Engineer: An aspartate sits between a leucine and a cysteine in a loop of our target, a flavin reductase like domain-containing protein from Candidatus Woesearchaeota.

The target sequence: MSVVLTCRGNLKVFGVDKEKDLAVVVDFHSFASRNPLQYAVFLKKFSSAVDIIRNSNCFAINFAYIKGLPEEFDEFEKTECEKLDCPRLKGSDSWLECEVKHELDLGDYVLFVGSVLFES

The starting nanobody, numbered sequentially along its chain: EVQLVESGGGLVQAGGSLRLSCVASGIDIDKYSTAWYRQPPGNERDWVATIGRRAIKYADSVKGRFTVSRDNAKNTLYLQMNSLEPEDTATYYCWDIKHKIWGQGTLVTVSS

Structure prediction before any mutation:
Amino acid sequence: MSVVLTCRGNLKVFGVDKEKDLAVVVDFHSFASRNPLQYAVFLKKFSSAVDIIRNSNCFAINFAYIKGLPEEFDEFEKTECEKLDCPRLKGSDSWLECEVKHELDLGDYVLFVGSVLFES
Amino acid sequence: EVQLVESGGGLVQAGGSLRLSCVASGIDIDKYSTAWYRQPPGNERDWVATIGRRAIKYADSVKGRFTVSRDNAKNTLYLQMNSLEPEDTATYYCWDIKHKIWGQGTLVTVSS
């Protein structure tokens, strides 16, 4: 099972801000609280996903049974989150929709802790 | 200096309509996701709708009755509420997801 973060927001492409959907396979992640429900993800600090999430302040966590995914990818079969303006992986029945509650720079990783607004 | 100010609440009979406004200052509402929430008396805040740059989402309880729109020139978010029911009675808030700012709320009372 893979844990895939999806996000939507602006990213500079050739000096121009462009809205982009991005997916990232997450190596380090965990539930951070059960009441209220919160989810923690660690992203490499130079990942485009960090910049996108800083722009949007939200992300989705997809639990998928897909192997062979690249670490980061911008073309995928997608659909829309239930509450957030954020993509999710199409065909996944299991996902979380998160608003960023905490962000912490940790050296080569950035921690995002999200408040879970929707649990599939 | 970032502020959201809701207005347009009031007393309305069931089946009626109201339009709420959320005027933003210090931020551009067309750049970020903004949401409407409501808090029924004695209850927690419930999500109503989100308007982002690309998508608009509604809670199941309001789909087909409520419409969110945005006037970028006025930096104002609207919530058009039609076919109101007594269960829609609540204080309505707008929420800026990026800056984590609530408005002060506007009360809607729907009488039967």
């Amino acid at each position: 099972m893979s844990v895939v973060l999806t996000c939507r927001g602006n990213l500079k492409v050739f000096g121009v801000d462009k809205e982009k959907d991005l997916a990232v396979v997450v190596d380090f992640h965990s539930f951070a609280s059960r009441n209220p429900l919160q989810y923690a993800v660690f992203l490499k600090k130079f990942s485009s996903a960090v910049d996108i999430i800083r722009n949007s302040n939200c992300f989705a966590i997809n639990f998928a049974y897909i192997k062979g995914l690249p670490e980061e990818f911008d073309e995928f079969e997608k659909t829309e989150c239930e509450k957030l303006d954020c993509p999710r992986l199409k065909g996944s029945d299991s996902w979380l929709e998160c608003e960023v509650k905490h962000e912490l720079d940790l050296g080569d990783y950035v921690l995002f802790v999200g408040s879970v607004l929707f649990e599939s | 200096e970032v502020q959201l100010v809701e207005s347009g609440g009031g007393l309305v009979q069931a089946g009626g309509s109201l339009r709420l406004s959320c005027v933003a200052s210090g931020i551009d509402i067309d750049k970020y996701s903004t949401a409407w929430y409501r808090q029924p008396p004695g209850n927690e805040r419930d999500w109503v709708a989100t308007i982002g740059r690309r998508a608009i989402k509604y809670a199941d309880s309001v789909k087909g009755r409520f419409t969110v729109s945005r006037d970028n020139a006025k930096n104002t978010l609207y919530l058009q509420m039609n076919s109101l029911e007594p269960e829609d009675t609540a204080t309505y808030y707008c929420w800026d997801i990026k800056h984590k700012i609530w408005g002060q709320g506007t009360l809607v009372t729907v009488s039967s």

Analyst: Every structure and outcome here is predicted, and none is measured. That aspartate, target Asp85, hydrogen-bonds to the backbone of the binder's CDR2 loop, with target Glu19 and Glu80 nearby. CDR3 meets target Asn57 and Glu99.

Engineer: What does Y32H/A55R/I97S do? Binder Tyr32 grazes target Asn55, Ala55 rests on target Asp85, and Ile97 contacts target Asn57 and Glu99.

Analyst: Predicted binding is far stronger, making this the current lead. Arg55 forms salt bridges with target Glu19, Glu80 and Asp85, despite neighbouring Arg8. Ser97 bonds to target Ser56's backbone, while His32 has no steady contact. Charge pairing probably helps, though no change is isolated.

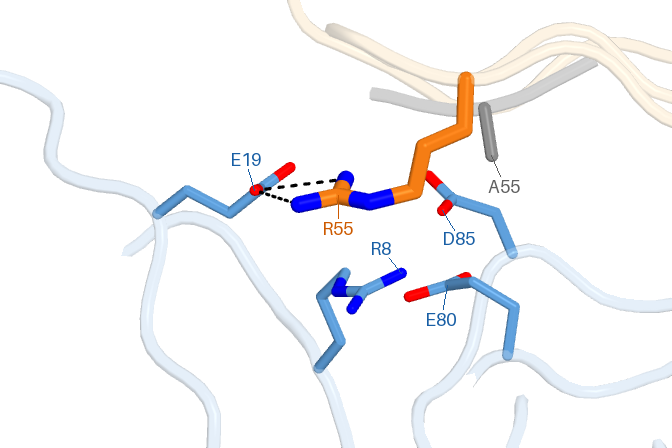
A55R with target Arg8, Glu19, Glu80 and Asp85, the old side chain gray, the new orange and the target blue. These views use one predicted model apiece and draw its polar contacts as dashes; the discussion ignores those that don't recur across predictions.

Engineer: And R55D/K57Y/W95T? Besides that arginine, it replaces binder Lys57, paired with target Glu80, and Trp95, bonded to target Glu99.

Analyst: It ranks far worse, with no reliable placement. Aspartate among acids may be repelled, and two other contacting side chains disappear.

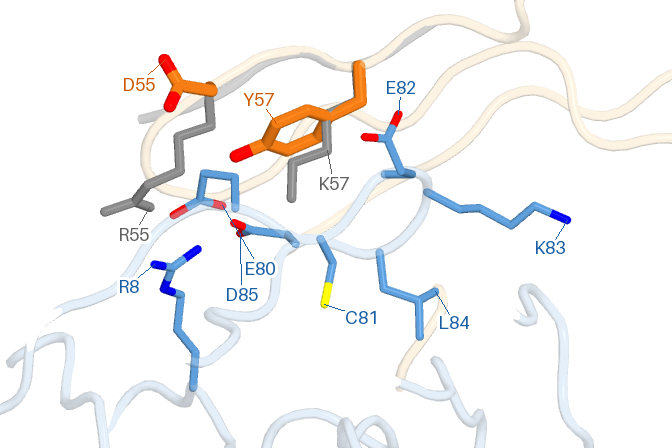
K57Y/R55D overlaid on the lead's pose, near target Glu80 and Asp85.

Engineer: R55Y/K57D keeps binder Trp95 and replaces both partners of target Glu80. How does it fare?

Analyst: This mutant badly underperforms in silico and finds no convincing pose. Swapping two positive charges for a ring and an acid probably mismatches this acidic patch.

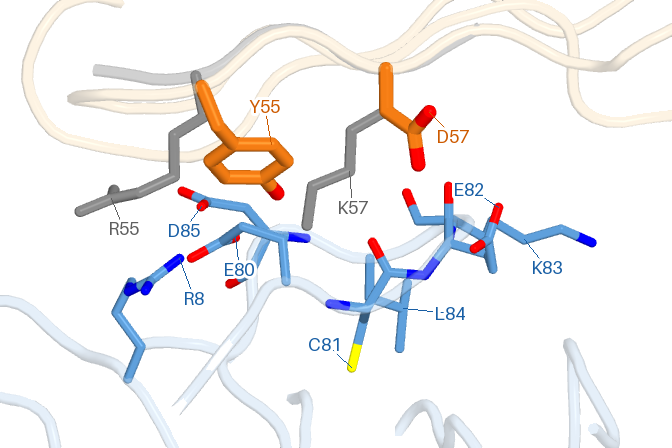
R55Y/K57D overlaid on the lead's pose, near target Glu80 and Asp85.

Engineer: What about K31Y/R55E/S97L? Lys31 in CDR1 bonds through its backbone to target Asn10, Arg55 bridges the acids, and Ser97 touches target Ser56 and Asn57.

Analyst: Predicted binding is much weaker. Leu97 packs against target Asn57, Cys58 and Glu99, but Tyr31 lacks steady contact, and Glu55 lies beside target Glu80, suggesting repulsion.

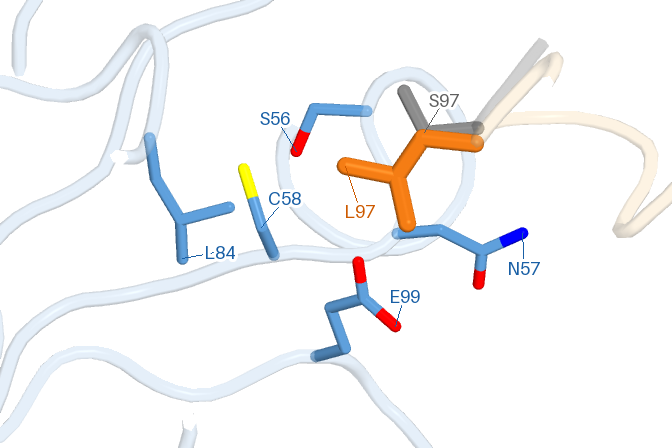
S97L with target Asn57, Cys58 and Glu99.

Engineer: How about G52D/R53K/R54K in CDR2? Gly52 skims target Asp85, Arg53 bonds to target Asn10, and Arg54 pairs with target Glu19.

Analyst: The ranking is far worse and the pose uncertain. A new acid near target Asp85 is a plausible cause.

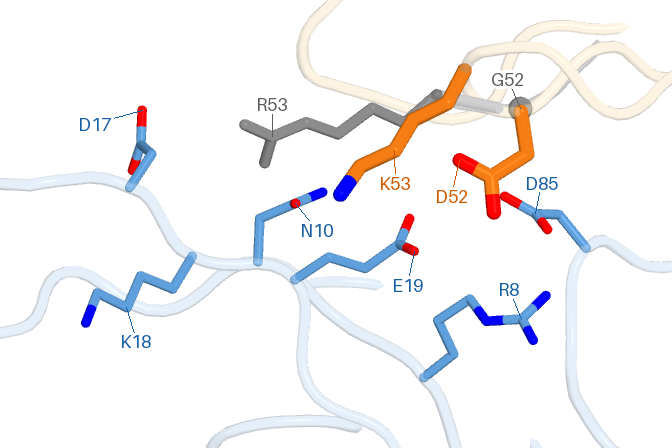
R53K/G52D overlaid on the lead's pose, near target Asn10, Glu19 and Asp85.

Engineer: And T34M/R54K? Thr34 in CDR1 has no steady contact, and Arg54 has that salt bridge to target Glu19.

Analyst: It ranks better and becomes the current lead. Met34 has no steady contact either, and Lys54 only brushes target Glu19, so the contacts don't explain the gain.

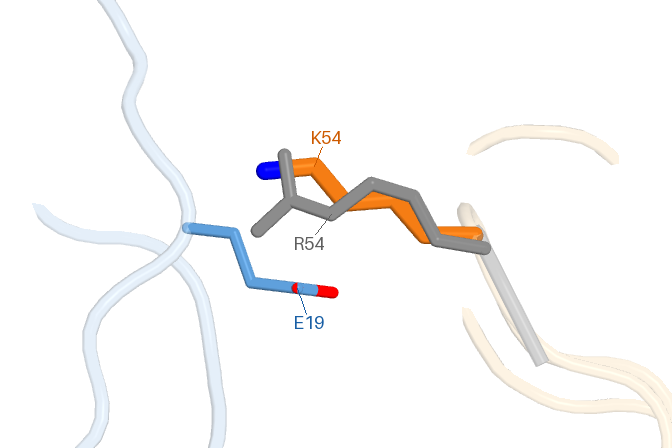
R54K beside target Glu19.

Engineer: What happens with R53S/R55N? Binder Arg53 now engages target Asn10 and Asp17, while Arg55 holds its acidic cluster.

Analyst: Predicted binding is far weaker, without a trustworthy pose. Neutral polar side chains probably cannot replace those salt bridges.

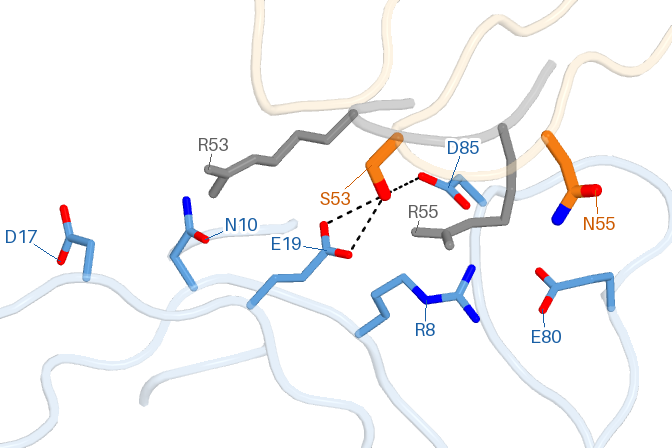
R55N/R53S with target Asp17, Glu19, Glu80 and Asp85.

Engineer: And G52V/S97K/K98R? Binder Gly52 skims target Asp85, Ser97's backbone bonds to target Asn57, and Lys98 grazes target Asn55 and Asn57.

Analyst: It underperforms heavily in silico, and its placement is unresolved. Added bulk in both loops might interfere, but no contacts establish that.

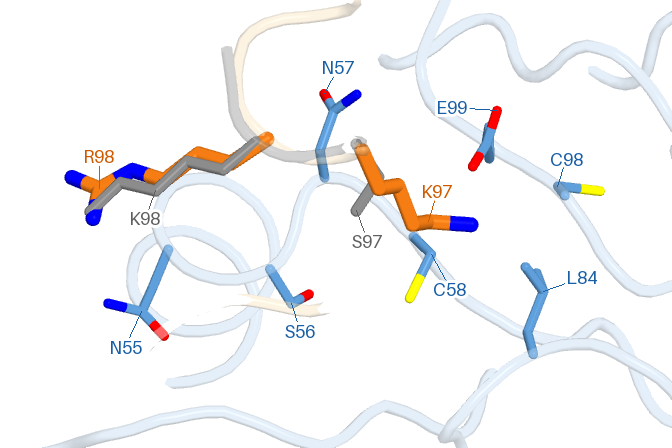
S97K/K98R overlaid on the lead's pose, near target Asn55, Asn57 and Glu99.

Engineer: What of S33A/T50Y/K98R? Binder Ser33 brushes target Asp85, Thr50 bonds to target Lys83's backbone, and Lys98 grazes the same asparagines.

Analyst: This ranks far worse, with no dependable pose. Tyrosine may be too long to reproduce threonine's close hydrogen bond, though the other changes could contribute.

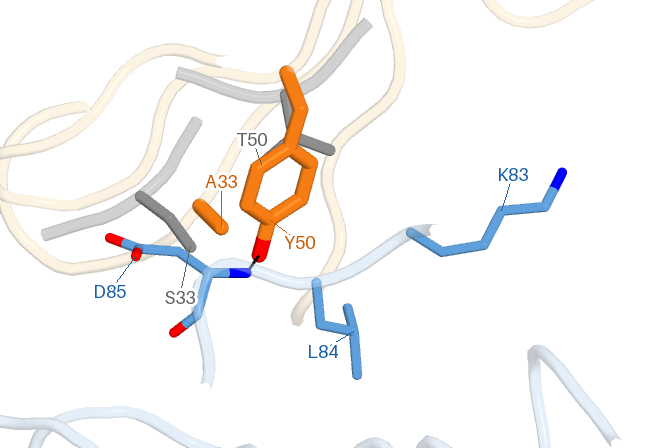
T50Y/S33A with target Lys83, Leu84 and Asp85.

Engineer: How does G52R/K54E/S97I compare? Binder Gly52 and Lys54 lightly touch target Asp85 and Glu19 respectively, and Ser97 bonds to target Asn57.

Analyst: It ranks about the same, so the current lead stays. Arg52 rests on target Asp85, and Ile97 on target Cys58 and Glu99. Glu54 has no steady partner, and binder Arg55 and Lys31 lose target Glu80 and Asn10 respectively. New packing may offset those losses.

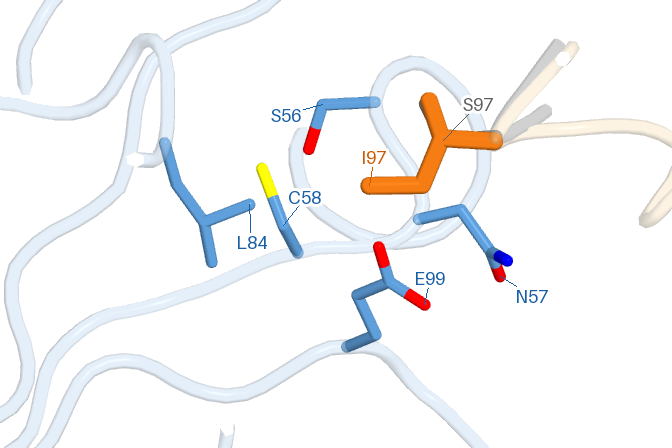
S97I with target Asn57, Cys58 and Glu99.

Engineer: And R55S/I56T/S97V? Binder Arg55 bridges the acids, Ile56 has no steady contact, and Ser97 bonds to target Asn57.

Analyst: Predicted binding is weaker. Ser55 hydrogen-bonds to target Asp85, and Val97 keeps the backbone bond while touching target Glu99. That probably falls short of replacing arginine's salt bridges.

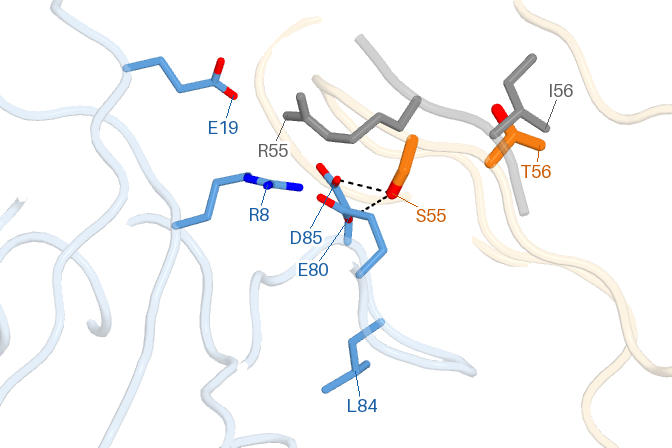
R55S/I56T with target Glu19, Glu80 and Asp85.

Engineer: What about G52P/R55L/S97P, replacing the glycine by target Asp85, the bridging arginine and the serine on target Asn57?

Analyst: The mutant ranks far worse and cannot be placed with confidence. Leucine offers the acids no charge, and proline, rigid and lacking a backbone NH, may disturb both loops.

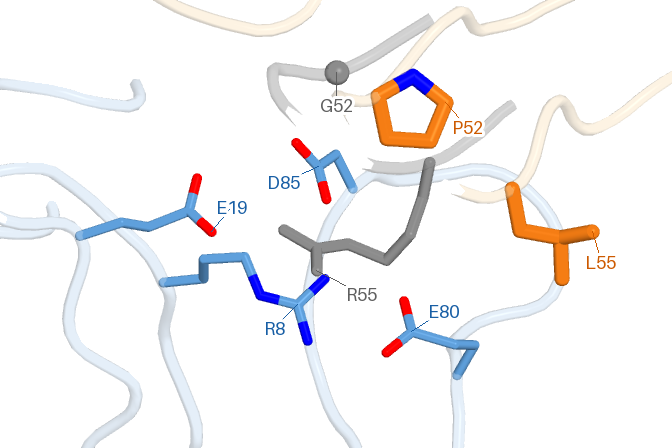
R55L/G52P with target Glu19, Glu80 and Asp85.

Engineer: And K31H/K98S? Binder Lys31's backbone bonds to target Asn10, and Lys98 hardly reaches target Asn55 and Asn57.

Analyst: It outperforms the current lead in silico and replaces it. His31 keeps the backbone bond, and also packs against and hydrogen-bonds to target Asp17. Ser98 bonds to target Asn55's backbone. Shorter polar side chains seem to fit here, though either change could carry the gain.

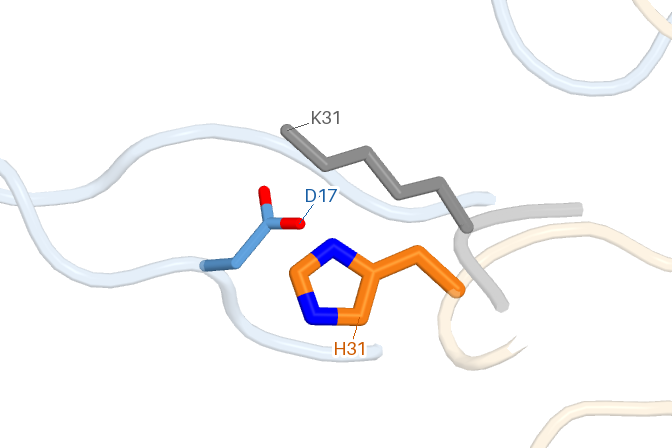
K31H beside target Asp17.

Engineer: What does K54R/R55S/K100R do? Binder Lys54 now pairs with target Glu19, Arg55 bridges the acids, and Lys100 contacts target Asn57 and Val100.

Analyst: Predicted binding is much weaker. Arg54 pairs with target Glu19 and Asp21 but approaches the target's positive Arg8. Ser55 bonds only to target Asp85, and Arg100 to the backbone of target Val100 and Lys101. Losing Arg55 probably outweighs these additions.

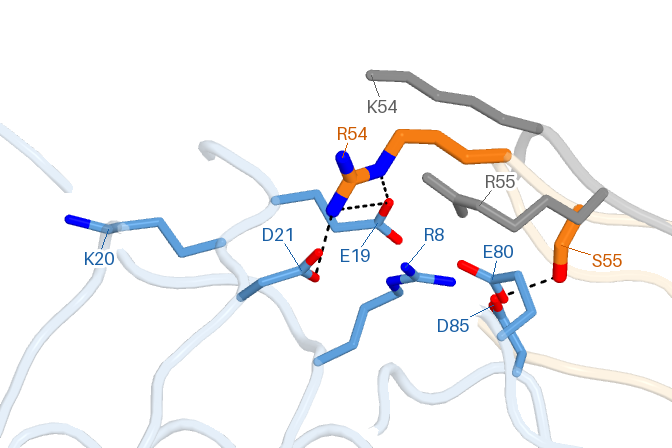
R55S/K54R with target Arg8, Glu19, Asp21 and Asp85.

Engineer: How about K57R/S97Q? Binder Lys57 pairs with target Glu80 and bonds to the backbone of target Cys81 and Leu84. Ser97 bonds to target Ser56 and Asn57.

Analyst: Although charge is preserved, it ranks far worse, with no reliable pose. Lysine's compact tip may fit that target loop better than arginine's broad one, but glutamine could also be responsible.

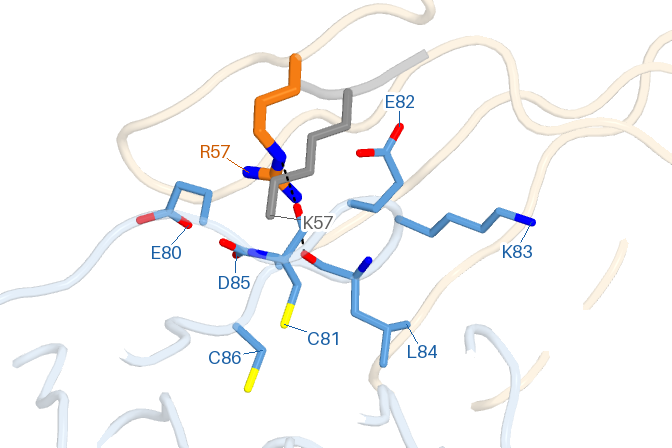
K57R with target Glu80, Cys81 and Leu84.

Engineer: And R53L/R55Y/W95M? Binder Arg53 touches target Asn10, Asp17 and Glu19, Arg55 bridges the acids, and Trp95 bonds to target Glu99.

Analyst: It underperforms by a wide margin in silico, its placement uncertain. Uncharged, largely hydrophobic replacements probably suit these polar partners poorly.

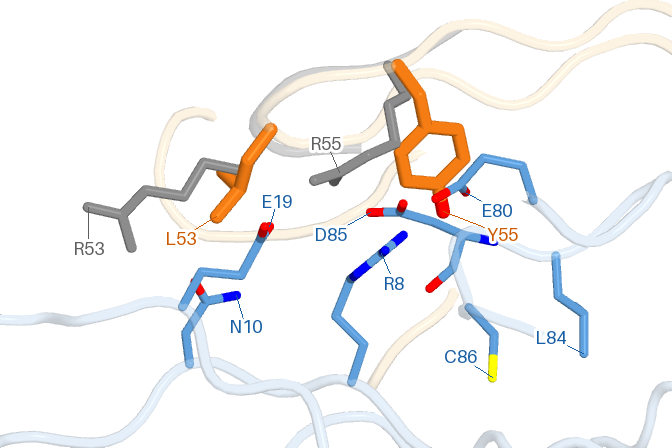
R55Y/R53L overlaid on the lead's pose, near target Asn10, Glu19 and Asp85.

Engineer: Which design is best overall?

Analyst: The one carrying K31H/Y32H/T34M/R54K/A55R/I97S/K98S. It ranks far better than the start and has a confidently predicted interface.

Its sequence: EVQLVESGGGLVQAGGSLRLSCVASGIDIDHHSMAWYRQPPGNERDWVATIGRKRIKYADSVKGRFTVSRDNAKNTLYLQMNSLEPEDTATYYCWDSSHKIWGQGTLVTVSS

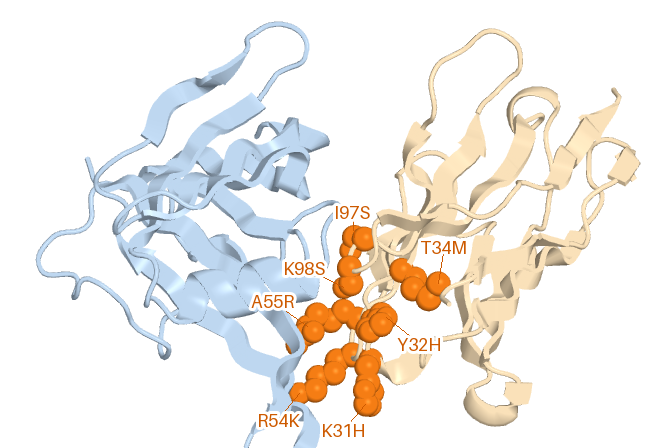
The final complex, target pale blue and binder pale orange, with side chains that differ from the start as orange spheres.

Engineer: So what does this target want from a binder?

Analyst: The predictions favor a positive CDR2, with Arg55 reaching target Glu19, Glu80 and Asp85, and Lys57 engaging target Glu80 and the adjoining backbone. Every mutant replacing either ranks worse, though always alongside other changes. Binder Trp47 and Thr50 hold target Lys83, and Arg53 meets target Asn10 and Asp17.

Around that core they favor hydrogen bonding: binder His31 to target Asp17, Trp95 to target Glu99, and Ser97, Ser98 and Lys100 to the target's backbone. Binder positions 52, 54 and 97 allow some variety, at least in one combination. The predictions discourage acidic or neutral side chains at binder positions 55 and 57 and, more tentatively, prolines in these loops, a bulky ring at 50, and losing Arg53 or Trp95.